Q: The target is the HTH-type transcriptional repressor NsrR from Alphaproteobacteria: MKLTSYTNYALRSLQLAALKAPDLVRVDDVAHIHGLSRPHIVKIVHELGKAGFLETVRGRRGGFRLGRAPDKIVVGDVVRLTEGPLDVVECFNPEKNTCPLIGICTLSRKMQEATRAFMAVLDDLTIADISANRGQLLDRIAPFEMPRDPEALS

The starting design is an 88-residue minibinder: SSNLTPQELLDIFEAIMDDFEDAVVKYMADKNPKKKDGRMLISMLQNLREMILKAKEEYKDSKEAVYWLNKNIRDIDEMIAFLRELLQ

Where do they meet?

A: Binder helices 1 and 3 face a largely basic patch on the target: the helical stretch from Arg38 to Lys43, nearby Asp28, and a loop carrying Arg58, Gly59, Arg60 and Arg61. Helix 3 also reaches the target's tail around Pro150. All structures and binding outcomes here are computed rather than measured.

Q: Binder Leu10 rests on target Arg60, and binder Asp22 grazes target Arg58. What do Leu10Met and Asp22Pro do together?

A: They give a predicted loss, so the starting design stays. The variant cannot be placed reliably on the target. Proline probably disrupts helix 1, though the swaps are not separated.

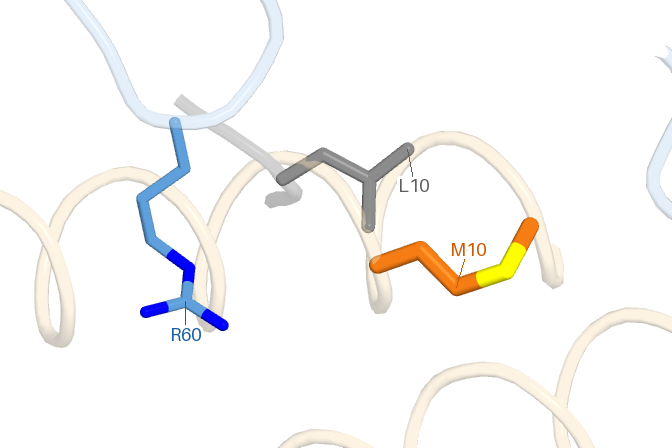
Leu10Met beside target Arg60, with the old side chain gray, the new one orange and the target blue. Dashes in these pictures mark polar contacts in a single prediction; some don't hold up in repeat predictions, and the text doesn't count them.

Q: Binder Met28 lies against target His40 and Lys43. How does Met28Ile fare?

A: It brings a large predicted gain and becomes the best design so far. Ile28 keeps only target Lys43, but binder Asp18 gains a hydrogen bond to the target's Gly59 backbone, binder Asp19 pairs with target Arg58, and binder Val25 reaches target His46. Helix 1 may settle differently in this background.

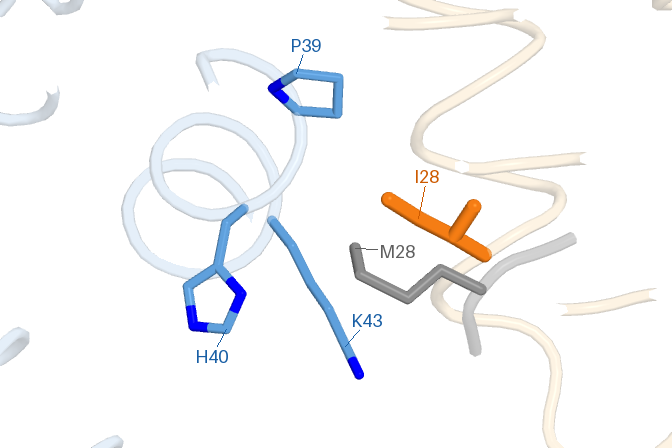
Met28Ile with target Pro39, His40 and Lys43.

Q: Binder Asp22 now forms a salt bridge with target Arg58. What about Asp22Gly?

A: The predicted loss is large. Glycine makes no lasting contact, and binder Asp18 also loses its bridge to that arginine. Removing a charge and loosening the helix could both contribute.

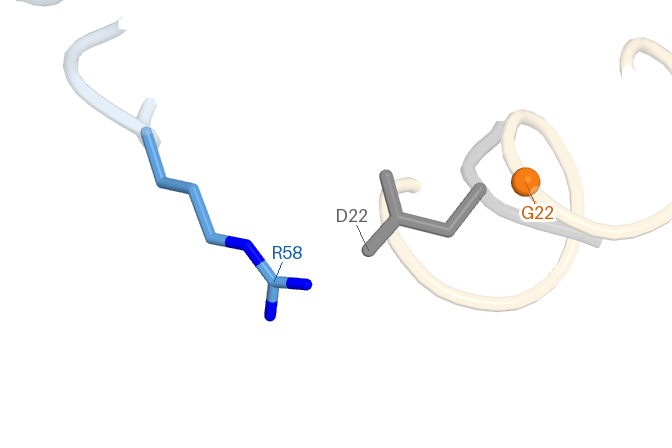
Asp22Gly beside target Arg58.

Q: And Glu64Gln, where the glutamate only brushes target Arg61?

A: The prediction is essentially unchanged, and Glu64 stays. Gln64 skims target Pro150, while binder Tyr67 and Trp68 pick up target Asp149. This peripheral charge seems dispensable.

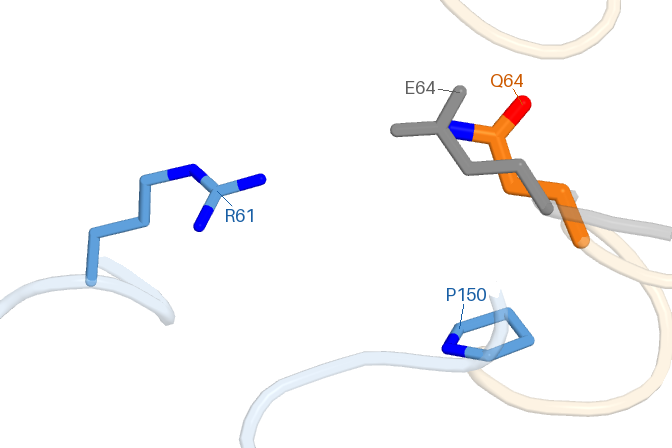
Glu64Gln with target Arg61 and Pro150.

Q: Binder Asp11 bridges to target Arg60, and binder Trp68 leans on target Arg60 and Pro150. What follows from Asp11Tyr with Trp68Tyr?

A: A large predicted loss. Tyr11 finds no steady partner, Tyr68 keeps only target Pro150, and binder Asp18 lets go of target Arg58. Target Arg60 probably prefers an acid and a broad ring around it, but either swap could be responsible.

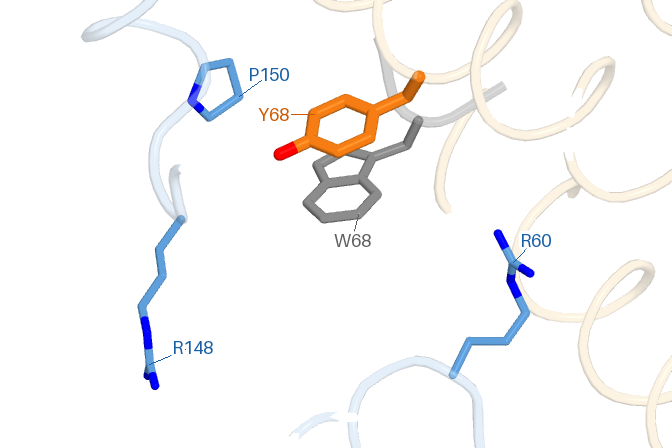
Trp68Tyr with target Arg60, Arg148 and Pro150.

Q: What about Leu10Val with Glu64Asp? The old residues just reach target Arg60 and Arg61, respectively.

A: This variant is predicted to be about level with the best design so far, and is not kept. Val10 nestles against target Arg60 and Asp64 grazes target Pro150, while binder Glu14 loses its bridge to that arginine. These changes may offset each other.

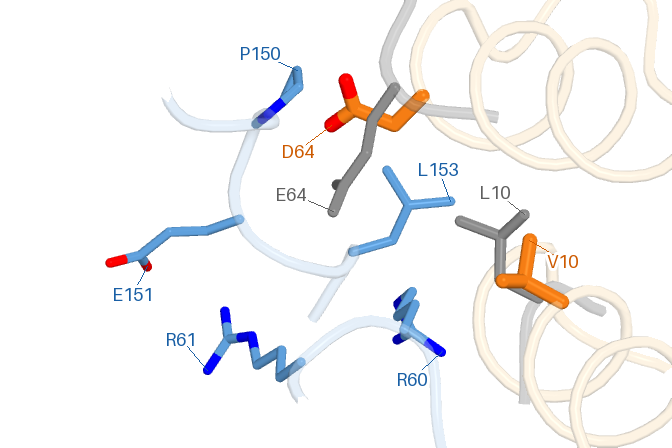
Glu64Asp and Leu10Val near target Arg60, Arg61 and Pro150.

Q: Binder Tyr67 touches target Pro150 and Leu153, beside binder Trp68 on target Arg60 and Pro150. How do Tyr67Phe and Trp68Tyr do?

A: Together they produce a large predicted loss. Both rings keep their partners, and Tyr68 even adds a hydrogen bond to the target's Arg148 backbone, so the contacts do not explain it.

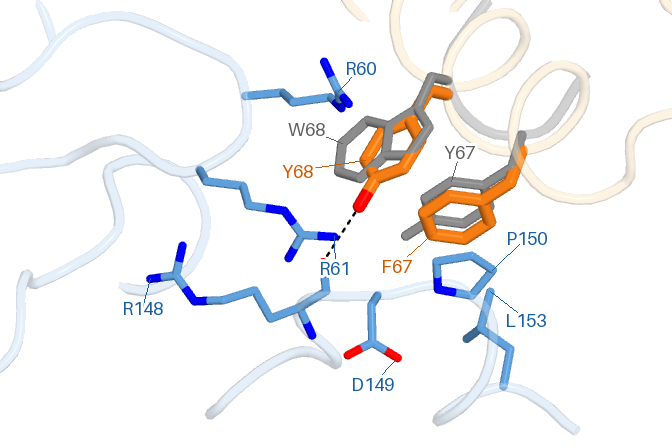
Trp68Tyr and Tyr67Phe near target Arg60, Arg148, Pro150 and Leu153.

Q: Binder Lys71 pairs with target Asp28, close to the like charge of target Arg38. What happens with Lys71Tyr?

A: This swap alone causes a large predicted loss, with no dependable placement on the target. The lysine's salt bridge may anchor helix 3, or the ring may simply fit poorly.

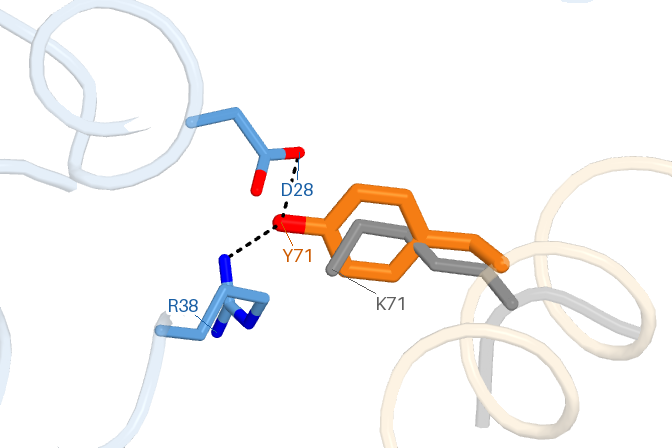
Lys71Tyr with target Asp28 and Arg38.

Q: Binder Gln7 brushes target Arg60, and binder Val25 sits on target Val42 and His46. What of Gln7Tyr with Val25Asp?

A: The result is a large predicted loss, and the binder's position becomes uncertain. Putting a charge against the nonpolar target Val42 is a plausible cause, though Tyr7 may contribute.

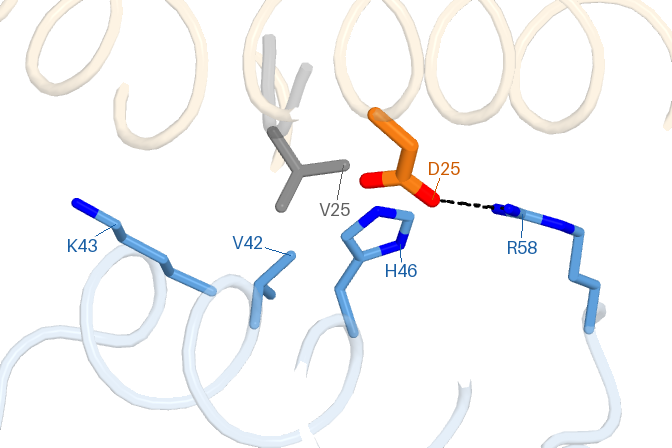
Val25Asp with target Val42, Lys43, His46 and Arg58.

Q: Suppose that same glutamine changes by Gln7Asp, along with Asp75Glu, whose old acid lies near target Asp28?

A: That too is a large predicted loss. Asp7 bridges to target Arg60 and Glu75 to target Arg38, but Glu75 remains near the target's acid. Binder Glu14 loses its bridge to target Arg60, and binder Glu78 leaves target Ser37. The new pairs may disturb existing ones, though the contacts hardly account for so large a drop.

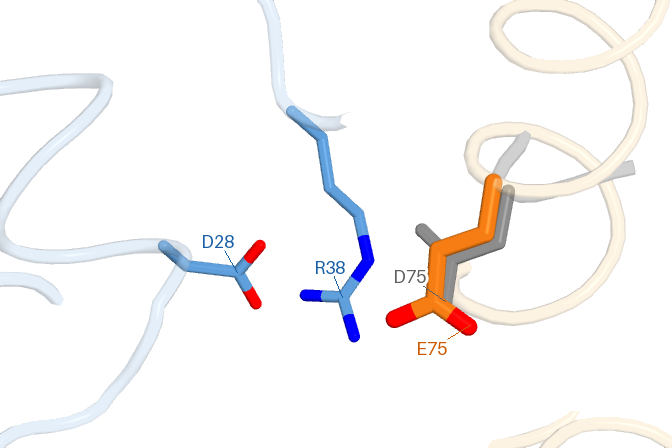
Asp75Glu with target Asp28 and Arg38.

Q: How about Asp22Ala with Tyr67Phe, changing the acid on target Arg58 and the ring on target Pro150 and Leu153?

A: The pair incurs a large predicted loss. Phe67 keeps its partners and adds target Asp149, but Ala22 has no stable contact, and binder Asp19 loses its bridge to target Arg58. The resemblance to Asp22Gly points to the missing acid, without clearing Phe67.

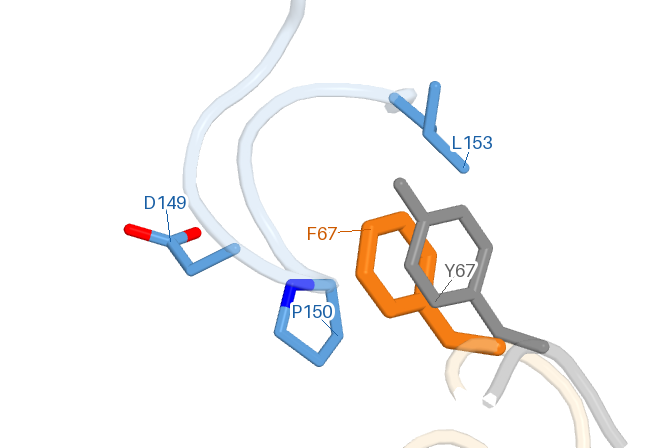
Tyr67Phe with target Asp149, Pro150 and Leu153.

Q: Binder Glu14 lies along target Gly59 and bridges to target Arg60, while binder Val25 meets target Val42 and His46. What do Glu14Asp and Val25Ala give?

A: A predicted gain, and both join Ile28 in the best design so far. Asp14 keeps those contacts and adds a hydrogen bond to the target's Arg60 backbone. Ala25 retains target His46, which now also hydrogen-bonds with binder Asp22. Shorter side chains may let helix 1 sit closer, but neither swap can be credited alone.

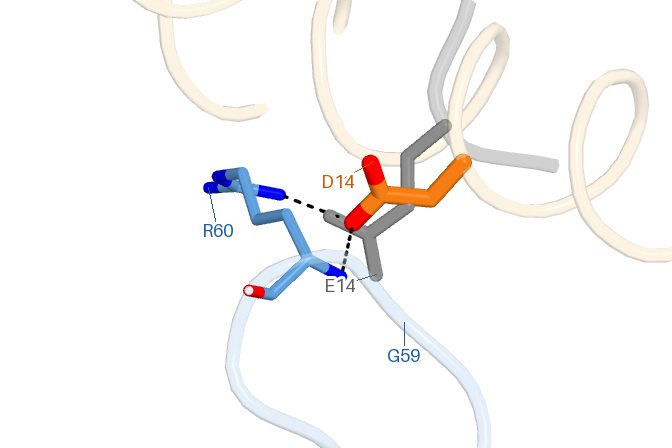
Glu14Asp with target Gly59 and Arg60.

Q: Binder Asp18 and Asp22 both bridge to target Arg58, and hydrogen-bond to target Gly59 and His46, respectively. What about Asp18His with Asp22Leu?

A: This variant shows a predicted loss and is set aside. His18 hydrogen-bonds to target Arg58 and Leu22 rests on target His46, but both salt bridges vanish, as does that of binder Asp19. Neutral contacts seem a poor substitute for the acid cluster.

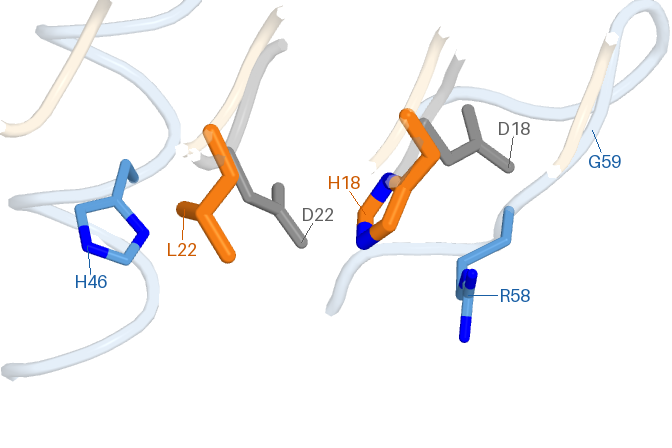
Asp18His and Asp22Leu with target His46, Arg58 and Gly59.

Q: Binder Tyr67 now touches target Leu153, and binder Lys71 still pairs with target Asp28. How do Tyr67Arg and Lys71Arg fare?

A: They lead to a large predicted loss. Arg67 holds no steady contact. Arg71 keeps the bridge but lies near target Arg26 as well as Arg38. Lost ring packing and added repulsion are both plausible causes.

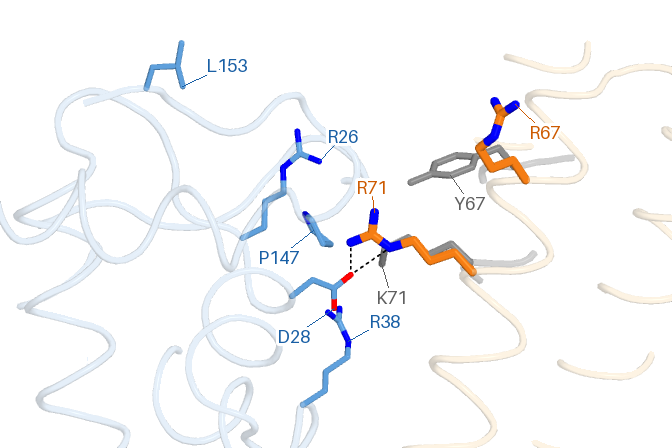
Lys71Arg and Tyr67Arg near target Arg26, Asp28, Arg38 and Leu153.

Q: Binder Ile28 contacts target Lys43, and binder Phe82 covers target Pro39 and His40. What comes of Ile28Met with Phe82Val?

A: A predicted gain, so both are kept. Met28 spans target Pro39, His40 and Lys43, Val82 retains target Pro39, and binder Glu78 regains target Ser37. Since isoleucine does much better than methionine in the starting background, the smaller Val82 may be making room for methionine, though the swaps are not separated here.

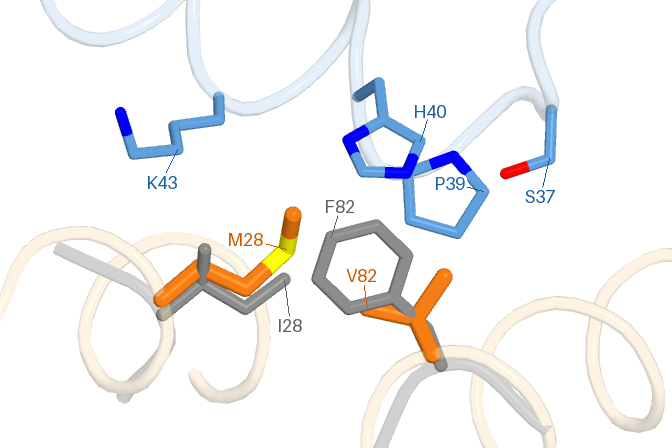
Ile28Met and Phe82Val with target Ser37, Pro39, His40 and Lys43.

Q: Which design is best overall?

A: That variant, a large predicted gain over the start, with a confidently modelled interface. Its net swaps are Glu14Asp, Val25Ala and Phe82Val: SSNLTPQELLDIFDAIMDDFEDAVAKYMADKNPKKKDGRMLISMLQNLREMILKAKEEYKDSKEAVYWLNKNIRDIDEMIAVLRELLQ

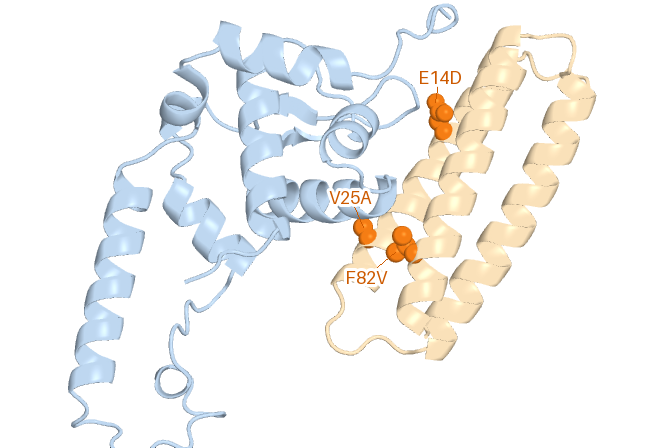
The final complex, with the target pale blue, the binder pale orange and side chains that differ from the start as orange spheres.

Q: What does this target want from a binder?

A: The predictions favor acids along binder helix 1: Asp11 and Asp14 for target Arg60, then Asp18, Asp19 and Asp22 for target Arg58, and Glu21 for target Arg38. Against the target's helix from Pro39 to His46, they favor nonpolar side chains sized as a set, here binder Ala25, Met28 and Val82. On helix 3, they favor keeping Tyr67 and Trp68, with Lys71 facing target Asp28. Binder position 64 appears tolerant of similar polar residues.

They argue most directly against glycine at binder position 22 and tyrosine at 71. Paired swaps also caution against proline in helix 1, an acid at 25, stripping the acids that face the target's loop, and placing arginines near this basic surface. New salt bridges alone do not ensure a predicted gain.